Nanobody recognition of a colicin E3/pyocin S6 family cytotoxin

The binder, a nanobody, covers a group of strands and their neighbouring loops on a colicin E3/pyocin S6 family cytotoxin from Pseudomonadota. The strands present a hydrophobic patch of cysteine, methionine and phenylalanine. One bordering loop is rich in lysine and arginine, while another offers tyrosine, proline and aspartate.

Target sequence: MLANQRNRTLGLSKYIPAPKDLPGYPDAVSVKRKTPVQGGGMLRKRWKLKGGCICEWDSQHGEVEMYTKRGKHMGAFDPQTGAAIPGKGADPTRMIEP

Starting nanobody: QVQLQESGGGLVQAGGSLKLSCTASGLLSDFPALGWFRQIARKKREFVASITTDDDDTNYLDSVKGRFIISRDDAKNTLYLQMNSLKPEDTAVYYCAASLDLTLIARPERYDYWGQGTQVTVSS

Here is the predicted structure of the unmutated complex.
């Protein structure tokens, strides 16, 4: 049984490593990580965009989570194109440390 | 679910002026870039003007430079477009838009949030 198939059967998420660059956000610069990954003791890969918005890597879905410069969640976006992911819009209950 | 809403459109004679407003359900200052676009029927949306919210750096379509002024008022959470010396060719639906990124802000695909549009009609 392949590890990805077993993970889906057990309800475990696929792990997708953070890319080095974000082609959809060519101005993105890697910055100090701050947000804990749930259950892992590791911190999420983080970039800052020109203008101050913050991207964090979602290793479960292979997407960037976008936050304002104040840490307000703005949804999930495609790392290759920069396009908003349908159905994954802003969640006003989600905040990060900027 | 940030919502943008334009107002201030209408019918105006050539040479006249209009001032468009755009409000949002969230803080406009949270967006690095704000812009105005326009659309003539069956054509692509055209960049008109942009403003950056950290330093108010502005950019304009060449054909509107000197006639249109983009500005904003943080206390009122409002983006403006003052349109002077209007010409019949300025007739369009005008949209306000907001972007989370400063890259290529003259391109409409870089904007994630859009208003519903307001009609501006300039009669000769």
């Amino acid at each position: 049984m392949l590890a990805n198939q077993r993970n889906r059967t057990l309800g475990l998420s696929k792990y997708i490593p953070a890319p080095k660059d974000l082609p959809g956000y060519p101005d993105a610069v890697s910055v100090k990580r701050k947000t804990p990954v749930q259950g892992g003791g590791m911190l999420r890969k983080r970039w800052k965009l020109k203008g101050g918005c913050i991207c964090e890597w979602d290793s479960q879905h292979g997407e960037v989570e976008m936050y304002t410069k104040r840490g307000k969640h703005m949804g999930a976006f495609d790392p290759q194109t920069g396009a908003a992911i349908p159905g994954k819009g802003a969640d006003p209950t989600r905040m990060i440390e900027p | 679910q940030v919502q943008l809403q334009e107002s201030g459109g209408g019918l105006v004679q050539a040479g006249g002026s209009l001032k468009l407003s755009c409000t949002a359900s969230g803080l406009l200052s949270d967006f690095p870039a704000l812009g105005w676009f326009r659309q003539i029927a069956r054509k692509k949306r055209e960049f008109v003007a942009s403003i950056t919210t950290d330093d108010d750096d502005t950019n304009y379509l060449d054909s509107v430079k000197g006639r249109f002024i983009i500005s904003r008022d943080d206390a009122k959470n409002t983006l403006y477009l003052q349109m002077n010396s209007l010409k019949p060719e300025d007739t369009a639906v005008y949209y306000c838009a907001a972007s989370l990124d400063l890259t290529l802000i003259a391109r409409p695909e870089r904007y994630d949030y859009w208003g519903q549009g307001t009609q501006v009609t300039v009669s000769s």

All structures and changes in binding described here come from computation, not experiment. Numbering is sequential along each chain and follows no antibody scheme. Mutations are always in the binder, and each design is compared with the baseline, the best design so far.

Design 1. L100Y with D112I is predicted to destabilize the complex. In the starting design, Leu100 of CDR3 rests on the target's Cys53, Met66, Met74 and Phe77, and the binder's Asp112 also touches Phe77. The variant has no reliable placement. Tyrosine may be too bulky for the hydrophobic patch, though either mutation could be responsible.

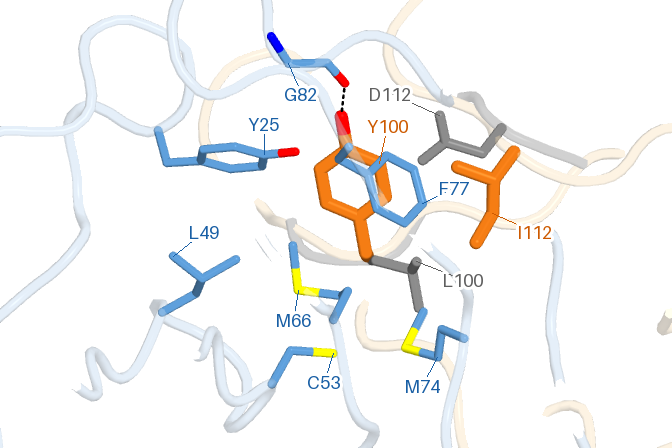
L100Y and D112I near the target's Cys53, Met66, Met74 and Phe77, with old side chains gray, new ones orange and target residues blue. Throughout, dashed lines are the polar contacts of just the one model drawn; the description keeps to bonds found in a majority of the models.

Design 2. L34A with D56G is expected to help, and the pair becomes the baseline. Neither position 34 in CDR1 nor position 56 in CDR2 touches the target steadily, before or after. Smaller side chains might let these loops settle differently, but the contacts do not explain the gain.

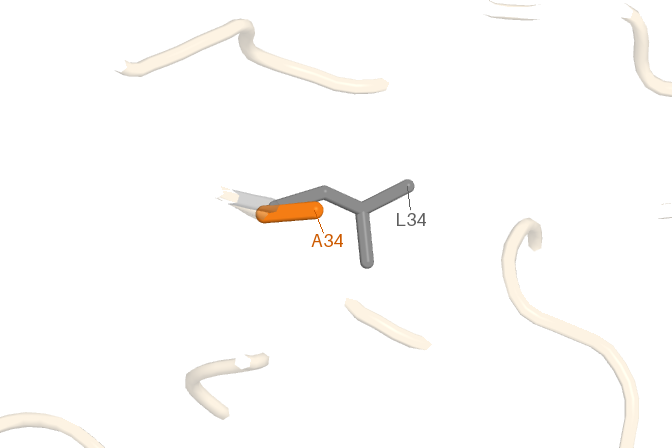
L34A, with no target residue close enough to be drawn.

Design 3. D30Y, D54Y and D101L are expected to hurt badly. In the baseline, Asp30 of CDR1 forms salt bridges with the target's Arg70 and Lys72, and Asp54 of CDR2 pairs with its Lys69. The binder's Asp101 lies against the target's Tyr25 and Leu49, close to the like-charged Asp27. Any relief of that repulsion may be outweighed by losing the acids facing the basic loop, and no dependable pose emerges.

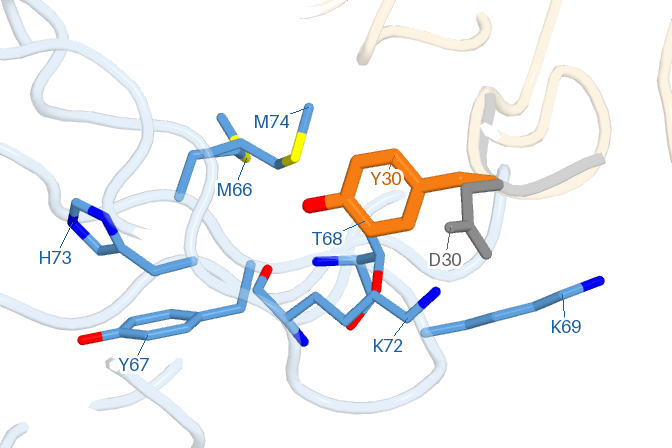
D30Y overlaid on the baseline pose, near the target's Thr68, Lys69 and Lys72.

Design 4. With D30E, D54G and L100F, the complex is predicted to be strongly destabilized. Glutamate keeps the charge at binder position 30 but lengthens its reach, glycine cannot pair with the target's Lys69, and phenylalanine puts a rigid ring where leucine fits the hydrophobic patch. The binding geometry becomes uncertain, so these remain possible causes.

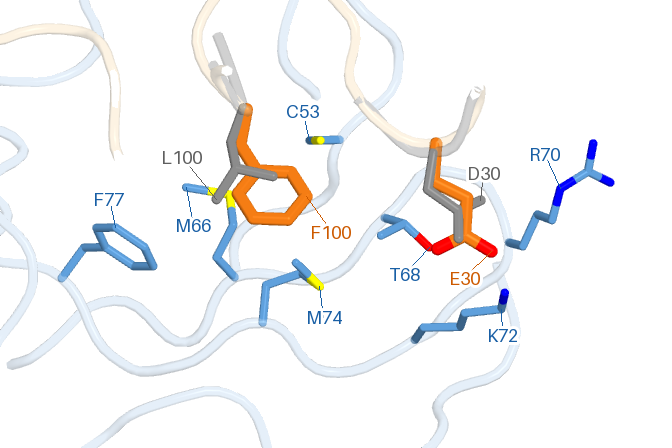
L100F and D30E overlaid on the baseline pose, near the target's Met66, Arg70, Lys72 and Phe77.

Design 5. D30Q, P32A and D112A are expected to hurt severely. The binder's Pro32 ordinarily sits against the target's Gly51 and Cys53, and its Asp112 against Phe77; alanine shrinks both side chains. Neutral glutamine cannot reproduce the salt bridges to the target's Arg70 and Lys72, a plausible reason why the binder finds no clear position.

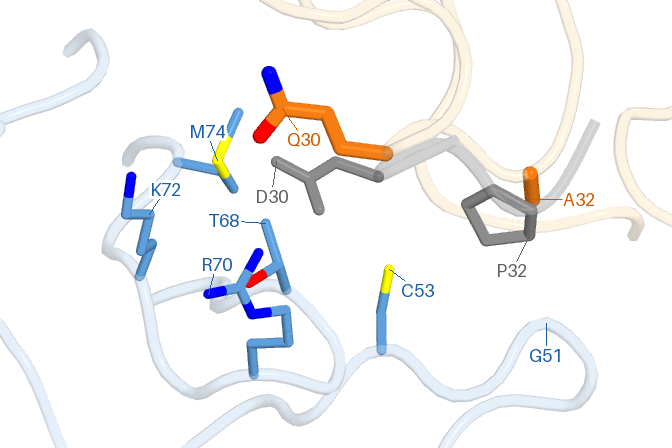
D30Q and P32A near the target's Gly51, Cys53, Arg70 and Lys72.

Design 6. R107T with D112K leaves predicted binding essentially unchanged, and the baseline stays. Position 107 of CDR3 has no lasting target contact in either form. The binder's longer Lys112 keeps the contact with the target's Phe77, reaches Tyr25 and hydrogen-bonds to the backbone of Gly82. Meanwhile the binder's Leu100 loses the target's Met74, which may offset those gains.

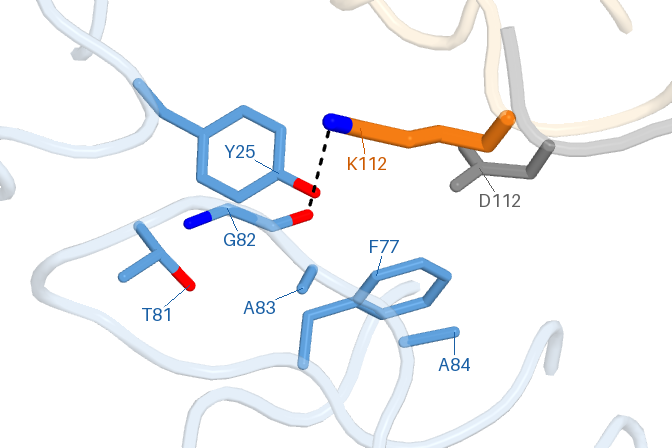
D112K near the target's Tyr25, Phe77 and Gly82.

Design 7. L100E, T103D and R110H are predicted to destabilize the complex greatly, leaving its arrangement unresolved. All lie in CDR3. Glutamate brings charge to the hydrophobic patch. The binder's Thr103 normally leans on the target's Pro26 and hydrogen-bonds to Asp27, which aspartate would probably repel. Histidine may be too short to copy the hydrogen bond from the binder's Arg110 to the backbone of the target's Gly24.

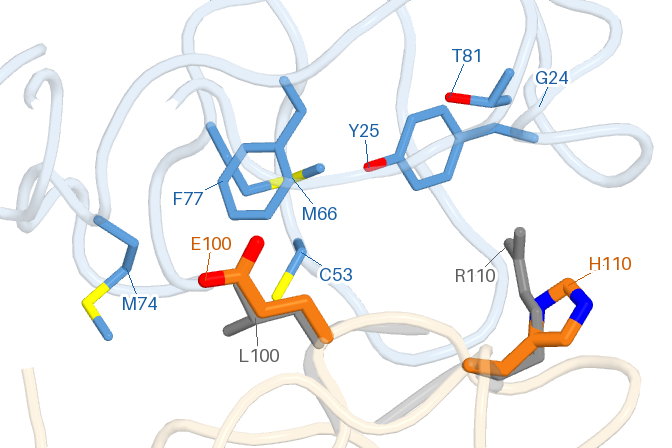
L100E and R110H overlaid on the baseline pose, near the target's Gly24, Met66, Met74 and Phe77.

Design 8. For P32S, D54Y and T103I, the expected effect is to hurt considerably. Serine puts a polar group by the target's Gly51 and Cys53, tyrosine lacks a charge for its Lys69, and isoleucine has no hydroxyl for its Asp27. With no trustworthy model of the complex, their shares cannot be separated.

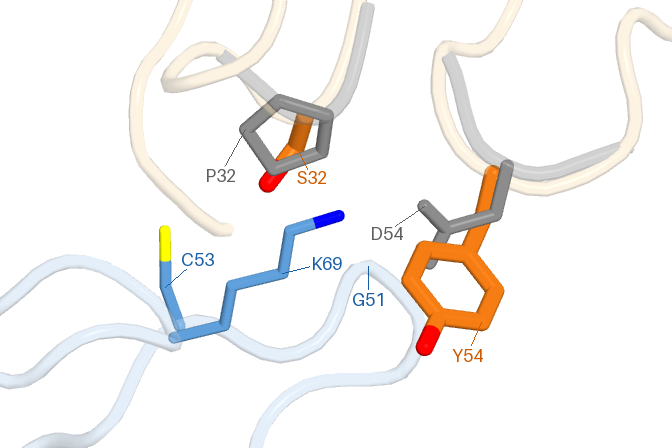
D54Y and P32S overlaid on the baseline pose, near the target's Gly51, Cys53 and Lys69.

Design 9. P32A, L104G and D112K are predicted to stabilize the complex, and all are carried forward. The binder's Ala32 keeps the target's Gly51 but gives up Cys53, while position 104 of CDR3 still has no steady contact. Lys112 of the binder again lies on the target's Phe77 and bonds to the Gly82 backbone, and the binder's Ser29 gains a hydrogen bond to the target's Arg70. These bonds may contribute, although D112K brought no net gain in design 6. Alanine at 32 is evidently tolerated, which points to the other mutations in design 5.

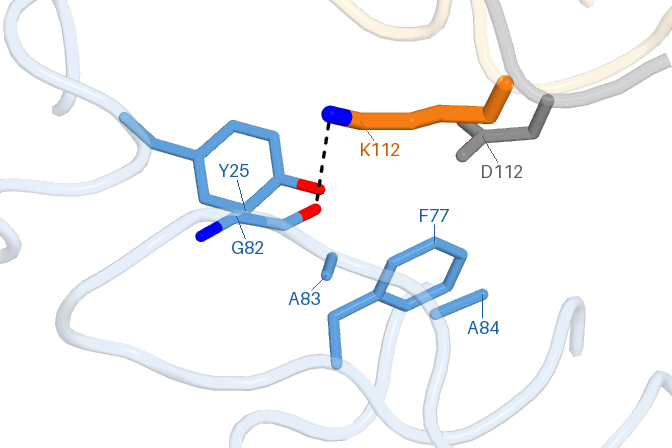
D112K near the target's Phe77, Gly82 and Ala83.

Design 10. T53I, D57S and Y111W are expected to help, giving a new baseline. Position 53 of CDR2 only grazes the target's Lys69 with either side chain, and binder positions 57 and 111 make no persistent contact. The binder's Leu100 even loses the target's Met66, and its Asp101 loses Leu49. The interface offers no clear explanation for the improvement.

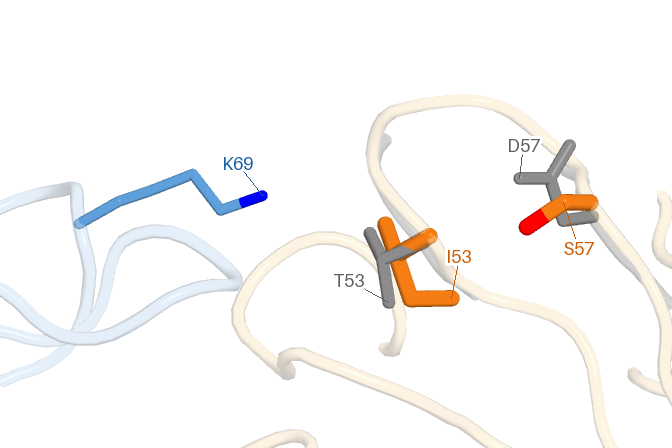
T53I and D57S near the target's Lys69.

Design 11. D30N, D54E and D101T are predicted to destabilize the complex sharply, and the binder's placement becomes unreliable. Asparagine keeps the size of the binder's Asp30 without its charge, while glutamate keeps the charge of its Asp54 with extra length. Threonine replaces the acid beside the target's Tyr25. Pairing with the basic loop may depend on both charge and reach.

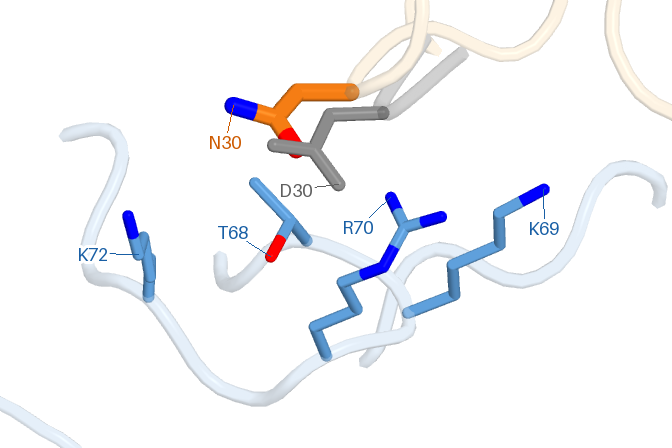
D30N near the target's Thr68, Lys69, Arg70 and Lys72.

Design 12. A32Q, D54E and T103I are expected to hurt a great deal. Glutamine may crowd the target's Gly51, glutamate may misalign the salt bridge to its Lys69, and isoleucine cannot hydrogen-bond to its Asp27. No convincing bound structure is available to distinguish these possibilities.

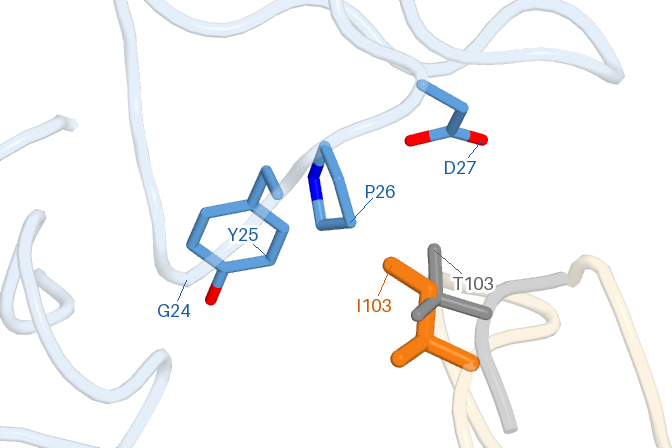
T103I near the target's Tyr25, Pro26 and Asp27.

Design 13. Combining D30I, D101T and T103G is predicted to destabilize the complex markedly. Isoleucine offers no charge to the target's Arg70 and Lys72, threonine alters the contact with its Tyr25, and glycine removes the side chain that meets its Pro26 and Asp27. Both borders of the site probably lose support, and the pose is left in doubt.

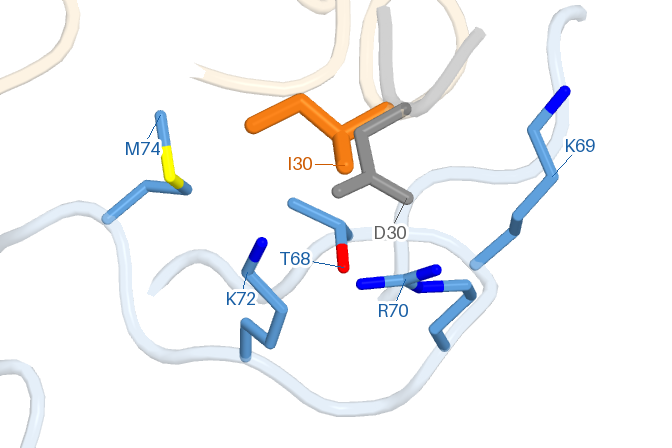
D30I overlaid on the baseline pose, near the target's Thr68, Arg70 and Lys72.

Design 14. F31Y, A32P and W111Y are expected to hurt substantially. The binder's Tyr31 touches the target's Met74 as phenylalanine did, its Pro32 regains the target's Cys53, and position 111 still lacks a steady contact. However, the binder's Leu100 loses Cys53, and its Asp30 no longer packs against the target's Arg70. Its Asp101 recovers the target's Leu49 but again approaches Asp27. Poorer packing and renewed repulsion may contribute, though no single mutation can be blamed.

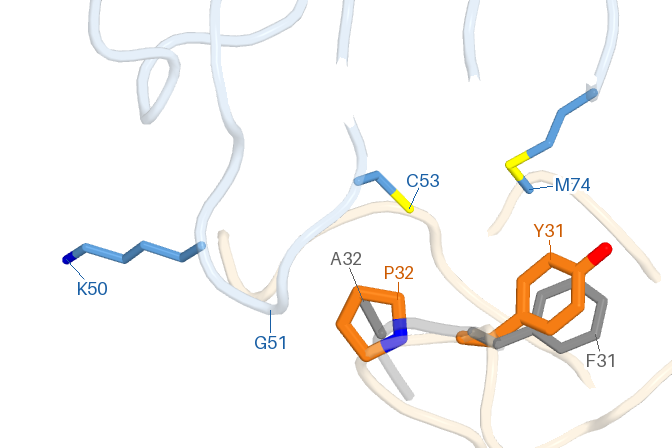
A32P and F31Y near the target's Gly51, Cys53 and Met74.

Design 15. With L100Y, L102Y and T103I, a large destabilization of the complex is predicted. Aromatic rings replace the CDR3 leucines that lie on the hydrophobic patch and against the target's Lys50, and the hydroxyl for its Asp27 disappears. The loop may be unable to accommodate the bulk, but the model gives no firm pose.

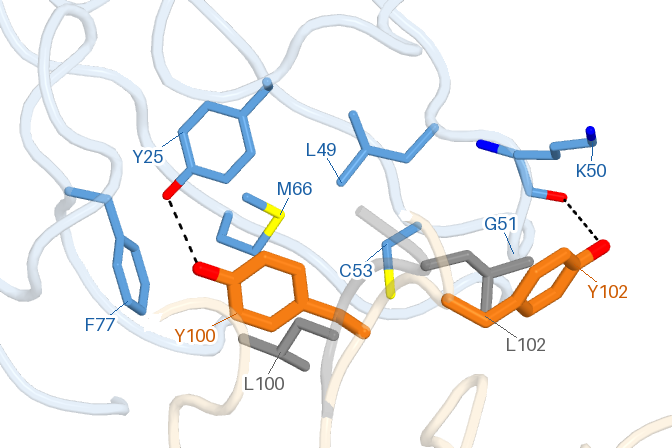
L100Y and L102Y near the target's Lys50, Cys53, Met66 and Phe77.

Design 16. L100R with L102I is expected to hurt heavily. Arginine brings a long, charged side chain to the target's Cys53, Met74 and Phe77, and isoleucine moves the branch point of the residue beside its Lys50. The geometry is again undetermined. Arginine seems the likelier cause, since every design replacing the binder's Leu100 has fared worse.

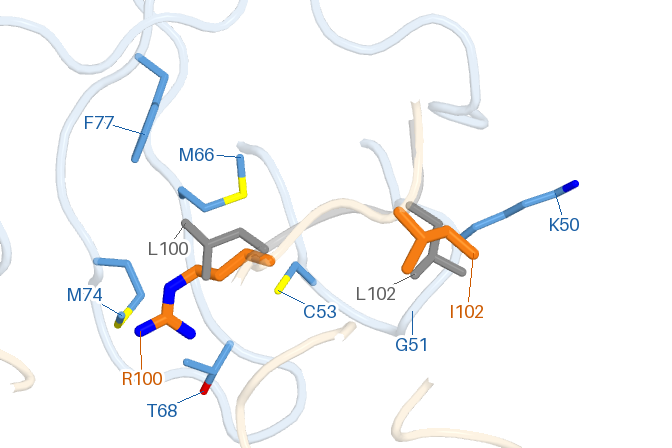
L100R and L102I overlaid on the baseline pose, near the target's Lys50, Cys53, Met74 and Phe77.

Design 17. D30E with D101T is predicted to destabilize the complex severely. The binder's Glu30 keeps the salt bridge to the target's Arg70 and gains a hydrogen bond to Thr68, but loses Lys72. Its Thr101 trades packing on the target's Tyr25 for a hydrogen bond to Asp27. The binder shifts, pulling its Leu100 and Tyr113 off the target's Met74 and its Thr103 off Pro26. The new bonds apparently cannot make up for the lost contacts.

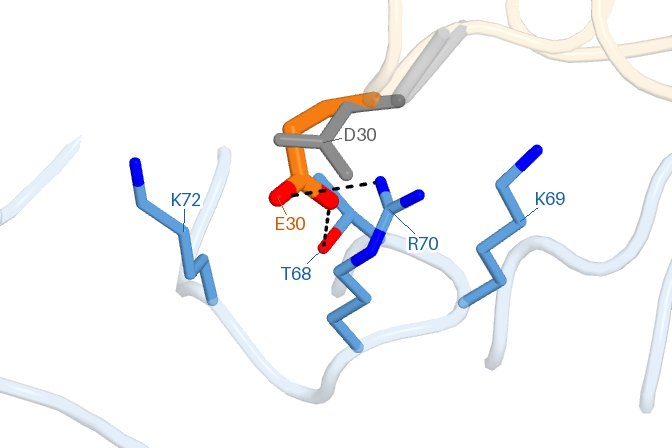
D30E near the target's Thr68, Arg70 and Lys72.

The best design overall is design 10, which carries P32A, L34A, T53I, D56G, D57S, L104G, Y111W and D112K. It is predicted to bind far better than the starting nanobody, and its interface is modelled with confidence.

Final nanobody: QVQLQESGGGLVQAGGSLKLSCTASGLLSDFAAAGWFRQIARKKREFVASITIDDGSTNYLDSVKGRFIISRDDAKNTLYLQMNSLKPEDTAVYYCAASLDLTGIARPERWKYWGQGTQVTVSS

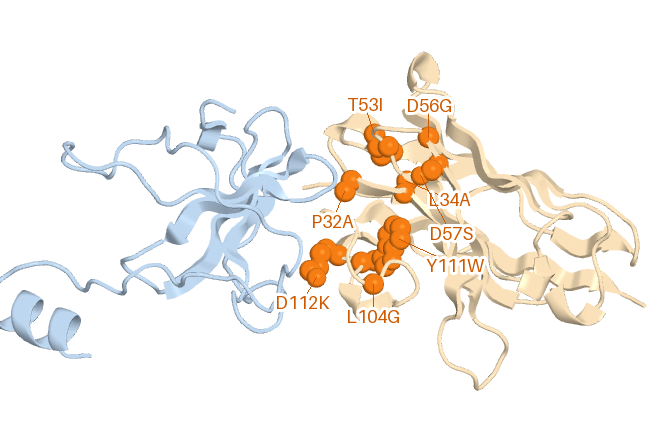
The final complex, with the target pale blue, the binder pale orange and the side chains that differ from the start as orange spheres.

On this target, the predictions favor short acids facing the basic loop: the binder's Asp30 for Arg70 and Lys72, and its Asp54 for Lys69. For the target's hydrophobic patch they favor leucine at binder position 100, with Phe31 and Tyr113 also covering Met74. The rest of CDR3 supplies Asp101 against the target's Tyr25, Leu102 against Lys50, the small hydroxyl-bearing Thr103 for Pro26 and Asp27, and Arg110 for the Gly24 backbone. A small alanine at binder position 32 is compatible with the target's Gly51, and a lysine at 112 can span Phe77 and the Gly82 backbone.

The predictions argue against rings or charges at binder position 100, longer or neutral residues at 30 and 54, and replacing Asp101 or Thr103. Because mutations always came in groups, these preferences are inferences. The predicted gains arise in designs that preserve this core and mostly vary the positions around it.